Q: The target is a DUF6265 domain-containing protein: MLLLLASLTLDARQPDLGWLAGHWCTEPKNGTVICDSWAPMDKGVMHGKNISRTGGTVRTNETMTITVDELGMVFHAEPANQAPGDFRMATFDPAARSVTFEERSHDYPQRVRYRREGEKLLAEISMLDGSKAVRWTFHRTLE
The starting design is a 63-residue minibinder: DIEEVQEKIKKAVQEEYPNAEIEFDEDNEGHVLTGIVTIGDEEYDILGYVSKDTQKVRFYILD

This is the structural model for those sequences.
């Protein structure tokens, strides 16, 4: 009975971030709405985008990917006014629908965290120890 | 050095919000600064830093 081990190891090594996929927007603050959008995982990559909308003007703040490689998952960020950066998955809690990506060598941020609560997506960036945190509460939107 | 960073952050915020008033926390340590920004009659927490790679300011007006 040698067939069971191969199937179990493949499934057990792929964290499921399906709960992150969707379109997520903040409530307006000072006339601005911030939105994250994440495409579902496809061929080992999730594509993301962060935008601001003020009035009729849309600005792309950042593009992102989450990629599966031999060592796990990597969050790649391409912010508009900062060099691109990679953060490796440090924690994953499927029951809490929470994931943390970290890179200690960055100036800021060093940690990116997502947590899903029903139709809310909570995002946080910070230093590695959680200090200097910036948080967003996103609500699921249709588009 | 910290005063130079504060001035860069203030200038960048005021380019987007011309009448913004910024008061940085007195206990800031390191390169990431926090404070209070007033836009109109509303106060917000703010976080800002100068990117080491680009020397440009990034700031967040906090919820």
């Amino acid at each position: 009975m040698l067939l069971l081990l191969a199937s179990l190891t493949l499934d057990a090594r792929q964290p499921d971030l399906g709960w992150l996929a969707g379109h997520w927007c903040t409530e307006p603050k000072n006339g601005t709405v911030i939105c994250d959008s994440w495409a579902p995982m496809d061929k080992g990559v999730m594509h993301g985008k962060n935008i601001s909308r003020t009035g009729g003007t849309v600005r792309t703040n950042e593009t992102m990917t989450i990629t599966v490689d031999e060592l796990g998952m990597v969050f790649h960020a391409e912010p508009a006014n900062q060099a691109p950066g990679d953060f490796r998955m440090a924690t994953f809690d499927p029951a809490a629908r929470s994931v943390t990506f970290e890179e200690r060598s960055h100036d800021y941020p060093q940690r990116v965290r997502y947590r899903r609560e029903g139709e809310k997506l909570l995002a946080e960036i910070s230093m590695l120890d959680g200090s200097k945190a910036v948080r967003w509460t996103f609500h699921r939107t249709l588009e | 050095d910290i005063e130079e960073v504060q001035e860069k952050i203030k200038k960048a915020v005021q380019e987007e919000y011309p009448n913004a008033e910024i008061e940085f926390d007195e206990d800031n340590e390191g390169h990431v600064l926090t404070g209070i920004v007033t836009i109109g009659d509303e106060e917000y927490d703010i976080l800002g830093y100068v990117s080491k790679d680009t020397q440009k300011v990034r700031f967040y007006i906090l919820d």
How does it sit on the target?

A: All structures and outcomes here come from computation, not experiment. Binder Val32, Leu47, Tyr49 and Tyr60 cover a largely nonpolar patch that includes target Tyr108, Ile125, Val134 and Trp136. Binder loops reach target Asn81 and Asp107, while binder Glu16, Arg58 and Asp63 form salt bridges with target Arg59, Glu62 and Lys29, respectively.

Q: Binder Leu47 rests against target Tyr108, Lys132 and Val134. Does p.Leu47Phe disrupt association?

A: Yes, predicted association is severely disrupted. The candidate has no reliable placement, so its contacts cannot be read. Perhaps the rigid ring is too large for the space that leucine fills.

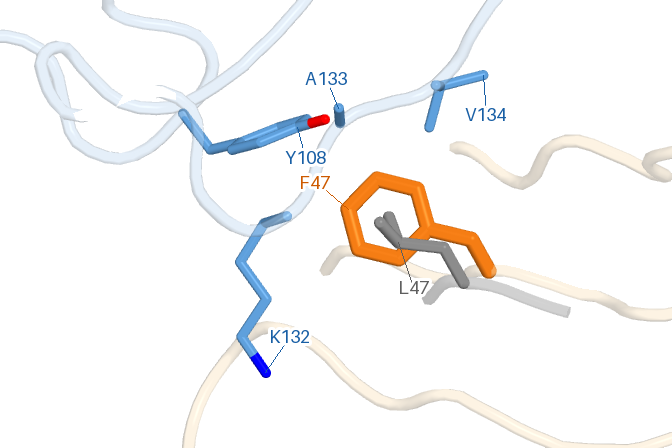
The change p.Leu47Phe is shown with the old side chain gray, the new one orange, and target Tyr108, Lys132, Ala133 and Val134 blue. Only one of the repeated predictions is pictured each time, with dashes for its possible hydrogen bonds; the text follows the consensus of the predictions, so the two can differ.

Q: Binder Leu33 grazes target Lys132, and binder Lys52 lies against target Asp107, bonding to it through the backbone. What would you expect p.Leu33Gly + p.Lys52Phe to do to binding?

A: I would expect it to weaken. Phe52 keeps the old contacts, but Gly33 has no stable one, and binder His31 and Val32 lose hydrogen bonds to the target. Glycine may loosen its strand, though neither change is tested alone.

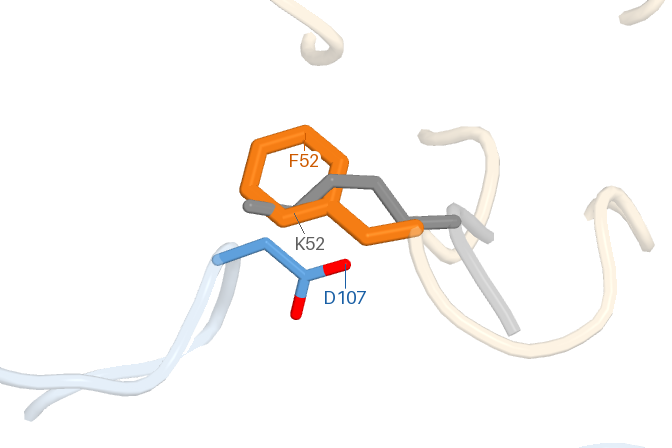
The change p.Lys52Phe appears beside target Asp107.

Q: Binder Tyr60 sits on target Ile125, Val134 and Trp136. Any binding penalty from p.Leu33Gln + p.Tyr60Phe, which also replaces the leucine near target Lys132?

A: None predicted, and no bonus either. Phe60 keeps the same partners, Gln33 makes no lasting contact, and binder Val32 loses its backbone hydrogen bond. The ring at position 60 seems to matter more than its hydroxyl.

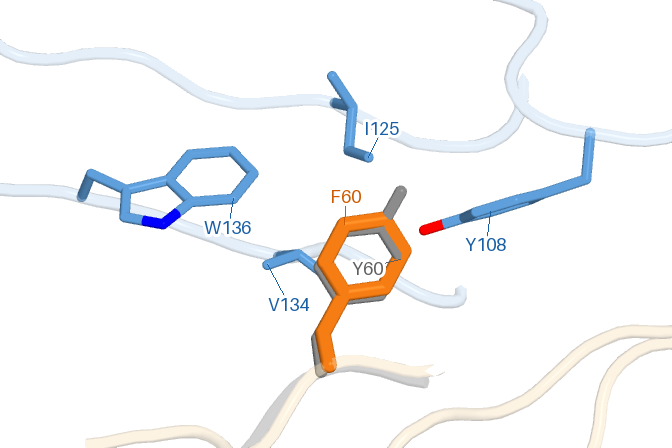
Target Tyr108, Ile125, Val134 and Trp136 are drawn around p.Tyr60Phe.

Q: Binder Glu29 brushes target Lys132, and binder Thr54 hydrogen-bonds to the backbone of target Asn81. Does p.Glu29Lys + p.Thr54Ser disrupt association?

A: No, modelled association is essentially unaffected. The new lysine still brushes Lys132, while the serine loses the bond and only skims target Gln82. That bond appears dispensable here.

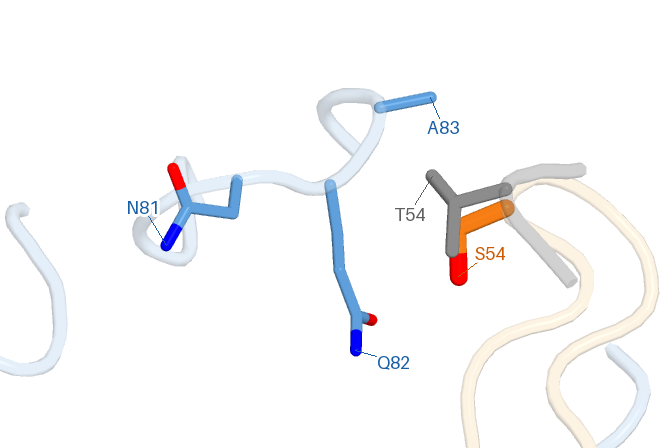
The change p.Thr54Ser is shown with target Asn81, Gln82 and Ala83.

Q: Binder Asp53 leans on target Ala83, while binder Val57 has no regular partner. What should p.Asp53Val + p.Val57Asn do to binding?

A: Weaken it, by prediction. Val53 and Asn57 only graze target Asp107 and Gln82, respectively, although binder Lys56 gains a backbone bond to Gln82. Losing the Ala83 contact or a strand-favoring valine could be responsible; the effects are not separated.

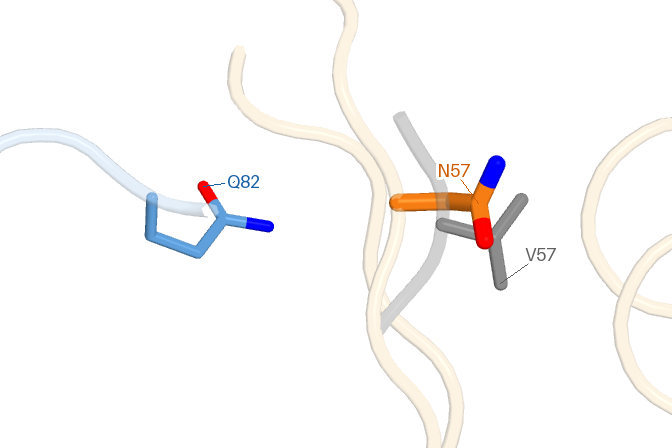
Target Gln82 is drawn beside p.Val57Asn.

Q: Binder Val32 contacts target Tyr108 and Lys132, with a backbone hydrogen bond to the latter. Any penalty from p.Val32Gln?

A: Yes, a predicted penalty. Gln32 keeps those contacts, but binder His31 loses its hold on target Asp107, and binder Tyr49 moves its hydrogen bond from target Tyr108 to Asp107. The longer, polar side chain may unsettle its neighbors, outweighing new backbone bonds elsewhere.

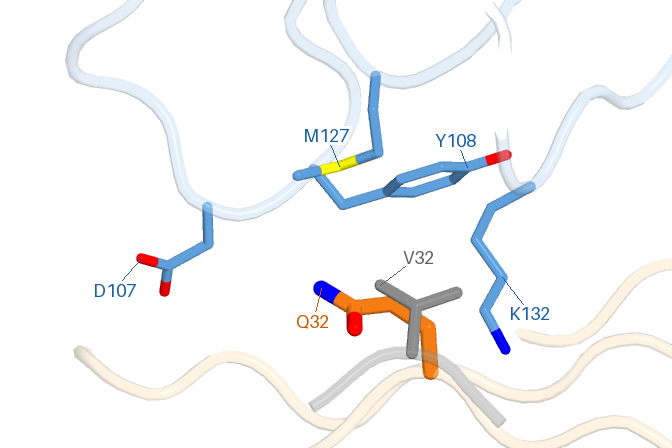
The change p.Val32Gln appears among target Asp107, Tyr108, Met127 and Lys132.

Q: Binder Arg58 pairs with target Glu62 and rests on target Pro79. Does p.Glu29Lys + p.Arg58Leu, which again alters the glutamate near target Lys132, disrupt association?

A: Yes, computed association is disrupted. Binder Lys29 stays marginal, and Leu58 trades both old contacts for target Gln82. Since p.Glu29Lys is tolerated in another pairing, suspicion falls on the leucine, without proof.

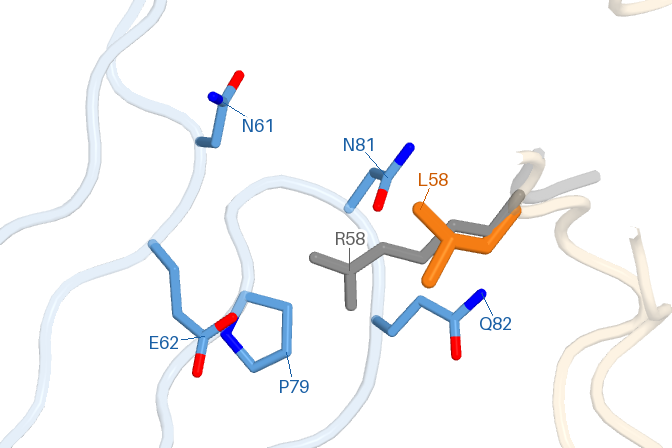
Target Asn61, Glu62, Pro79, Asn81 and Gln82 are shown with p.Arg58Leu.

Q: What would p.Asp53Glu do to binding, given that aspartate's contact with target Ala83?

A: Probably nothing, according to the prediction. Glu53 keeps the charge but touches Ala83 only lightly, suggesting that close packing there is not essential.

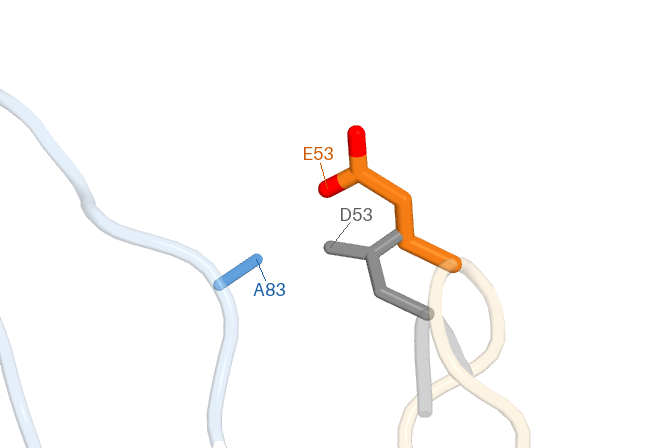
The change p.Asp53Glu is drawn next to target Ala83.

Q: Binder His31 touches target Asp107 and Met127 and bonds to the Asp107 backbone, while binder Val32 sits on target Tyr108 and Lys132. Any penalty from p.His31Tyr + p.Val32Gln?

A: Yes, a penalty is expected. Tyr31 makes no stable contact. Gln32 keeps valine's contacts and takes over the bond to the Asp107 backbone, and binder Tyr49 also bonds to Asp107. These bonds apparently fail to compensate, and the glutamine is unfavorable even alone.

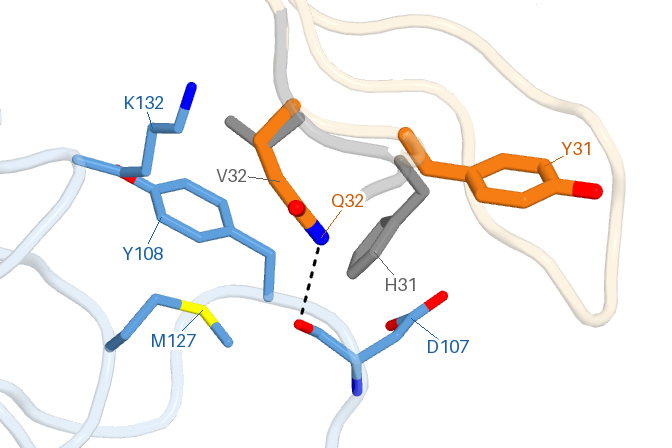
The changes p.His31Tyr + p.Val32Gln appear with target Asp107, Tyr108, Met127 and Lys132.

Q: Does p.Arg58Tyr, removing the arginine that meets target Glu62 and Pro79, disrupt association?

A: No, predicted association is about the same. Tyr58 settles on target Gln82 without the salt bridge. Binder Glu16 also loses its bridge, and binder Tyr60 leaves target Val134 and Trp136. The contacts do not explain why these losses are tolerated.

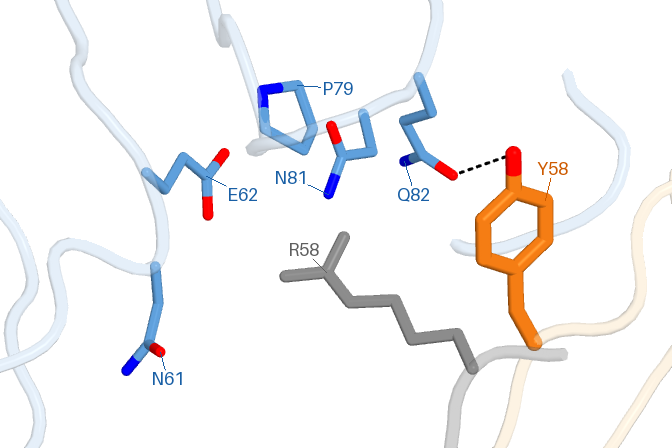
The change p.Arg58Tyr is shown near target Asn61, Glu62, Pro79, Asn81 and Gln82.

Q: Binder Lys56 only skims target Asn81. What would you expect from p.Lys56Asn?

A: Stronger predicted binding, so this candidate replaces the starting design as the parent sequence. Asn56 hydrogen-bonds to the Asn81 backbone, and binder Arg58 gains a bond to the backbone of target Asn61. A short amide probably meets this target loop more readily than a long, flexible lysine.

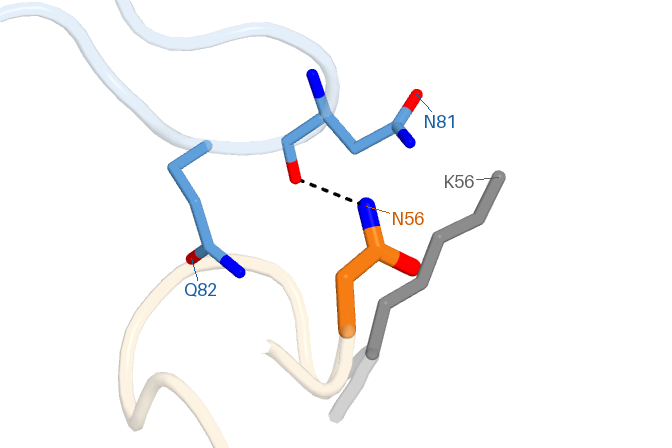
Target Asn81 and Gln82 are drawn with p.Lys56Asn.

Q: Binder Glu16 forms a salt bridge with target Arg59. Any penalty from p.Glu16Asp?

A: None is computed against the new parent sequence, and no bonus either. Asp16 keeps the bridge, perhaps because the flexible arginine accommodates the shorter acid.

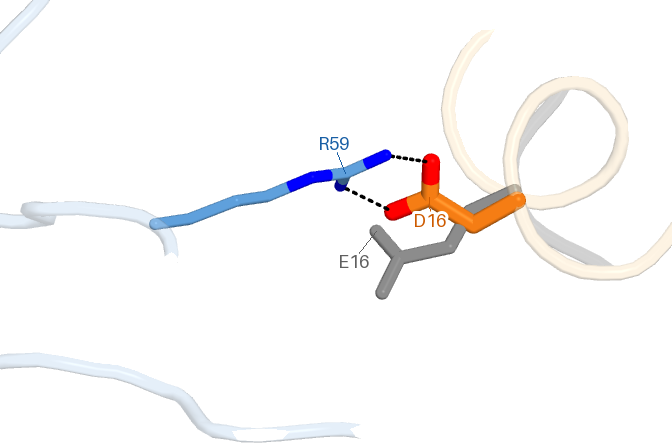
The change p.Glu16Asp appears beside target Arg59.

Q: Binder Arg58 now bonds to the backbones of target Asn61 and Ala80, besides meeting Glu62 and Pro79. Binder Tyr60 still covers target Ile125, Val134 and Trp136. Does p.Arg58Phe + p.Tyr60Phe disrupt association?

A: Yes, modelled association is greatly disrupted. Phe60 keeps its partners, but Phe58 touches only target Gln82. Losing arginine's polar network is a plausible cause, yet tyrosine at 58 is tolerated in the starting design. The missing hydroxyls or the different parent sequence may therefore matter.

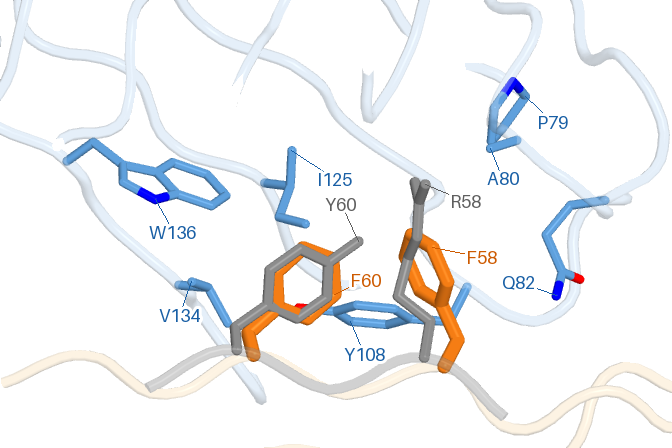
The changes p.Arg58Phe + p.Tyr60Phe are shown with target Pro79, Ala80, Gln82, Tyr108, Ile125, Val134 and Trp136.

Q: Binder Tyr49 lies against target Tyr108 and hydrogen-bonds to its backbone. What should p.Tyr49Val do to binding?

A: Next to nothing is expected. Val49 still touches Tyr108 without the bond. Binder Asn28 and Arg58 also lose hydrogen bonds, while Arg58 gains contact with target Gln82. Nonpolar contact may be enough at position 49.

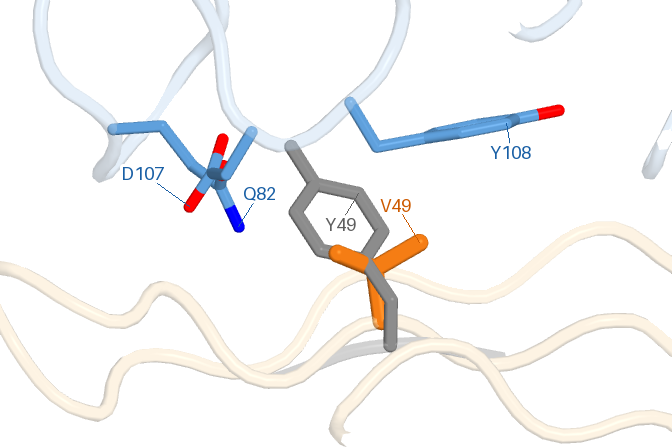
Target Gln82, Asp107 and Tyr108 are drawn around p.Tyr49Val.

Q: Binder Tyr44 rests on target Lys29, and binder Val57 now grazes target Gln82. Any penalty from p.Tyr44Asp + p.Val57Pro?

A: None; it is a predicted bonus, and both changes enter the parent sequence. Asp44 keeps the Lys29 contact, adds a salt bridge to it and hydrogen-bonds to target Asn30. The Pro57 backbone bonds to Gln82. Binder Asp63 loses its bridge, and binder Asn28 and Arg58 lose hydrogen bonds. Either the new charge pair or proline's stiffer backbone could account for the gain.

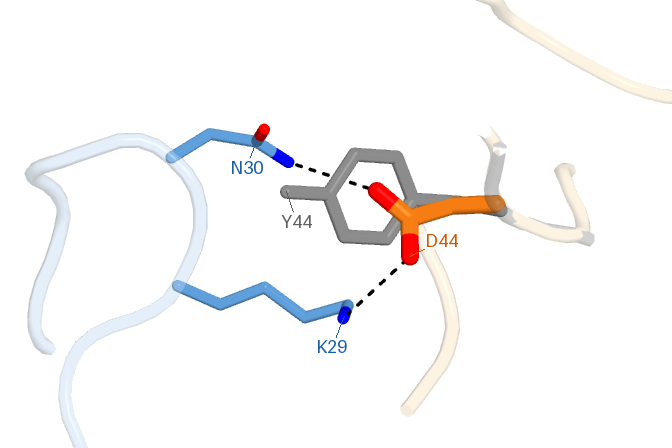
The change p.Tyr44Asp appears with target Lys29 and Asn30.

Q: Does the reversal p.Asp44Tyr disrupt association, given those links to target Lys29 and Asn30?

A: No, computed association is essentially unaffected, and the parent sequence keeps Asp44. Tyr44 still touches Lys29 and bonds to Asn30, while binder Asp63 regains its bridge and binder Leu62 adds a backbone bond to Lys29. This points to Pro57 as the likelier source of the preceding gain.

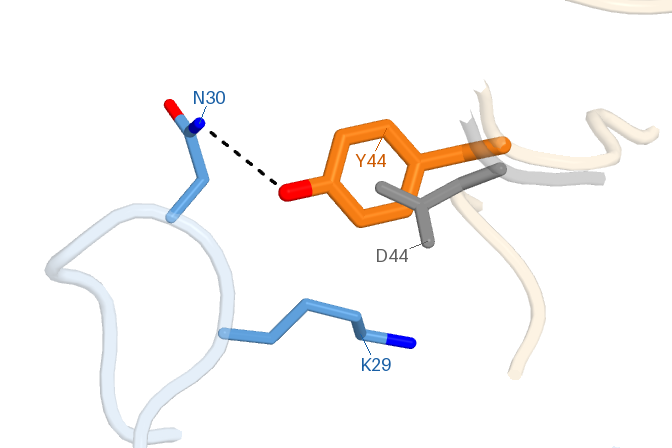
Target Lys29 and Asn30 are shown beside p.Asp44Tyr.

Q: Binder Glu16 pairs with target Arg59, and binder Ser51 lightly touches target Gln82 and Asp107. What would you expect from p.Glu16Ile + p.Ser51Asp?

A: Stronger binding is predicted, and both changes are kept. Ile16 lies against target Thr54 and Arg59, and Asp51 against Gln82. Binder Tyr17 and Tyr49 gain packing, while binder Lys52, Thr54 and Pro57 lose hydrogen bonds. Broader packing may outweigh the lost polar links, but neither change can be credited alone.

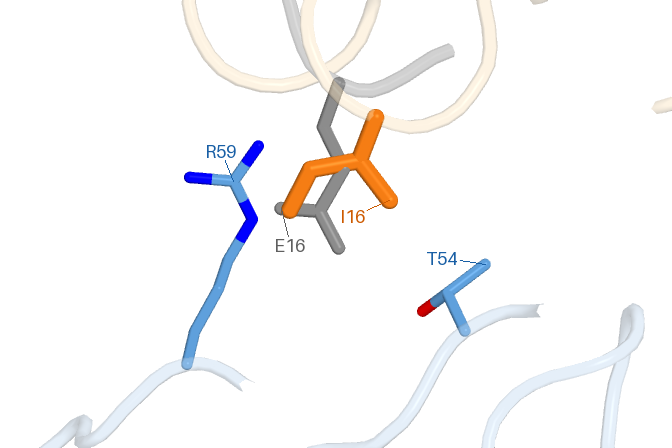
The change p.Glu16Ile is drawn with target Thr54 and Arg59.

Q: Which design is best overall?

A: That candidate, which carries p.Glu16Ile + p.Tyr44Asp + p.Ser51Asp + p.Lys56Asn + p.Val57Pro. It is predicted to be far better than the starting design, with a confidently modelled interface.
Its sequence is: DIEEVQEKIKKAVQEIYPNAEIEFDEDNEGHVLTGIVTIGDEEDDILGYVDKDTQNPRFYILD

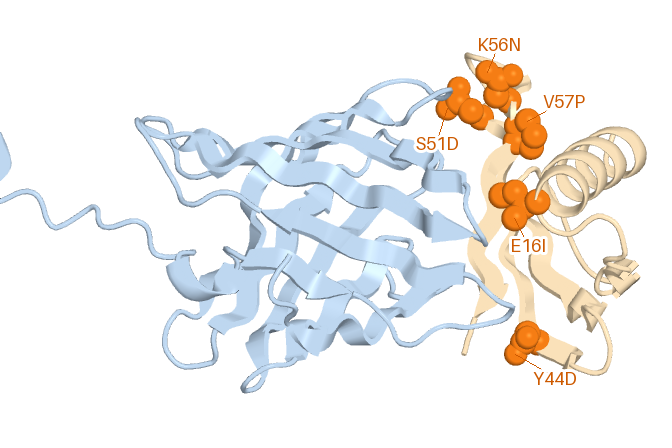
The whole final complex shows the target in pale blue and the binder in pale orange, with side chains that differ from the start as orange spheres.

Q: What does this target want from a binder?

A: The predictions favor a nonpolar center: binder Val32 and Leu47 against target Tyr108 and Lys132, and an aromatic ring at binder position 60 over target Ile125, Val134 and Trp136. Along target Asn81 and Gln82, they favor a short amide at binder position 56 and probably proline at 57. Binder Ile16 and Asp51 are favored as a pair, while position 44 accepts aspartate or tyrosine, and 49 tyrosine or valine. Arginine opposite target Glu62 is the safest choice at binder position 58, though tyrosine can be tolerated.

They disfavor phenylalanine at binder position 47 and glutamine at 32. On the less certain evidence of paired changes, they also argue against leucine or phenylalanine at 58, Gly33 with Phe52, and Val53 with Asn57.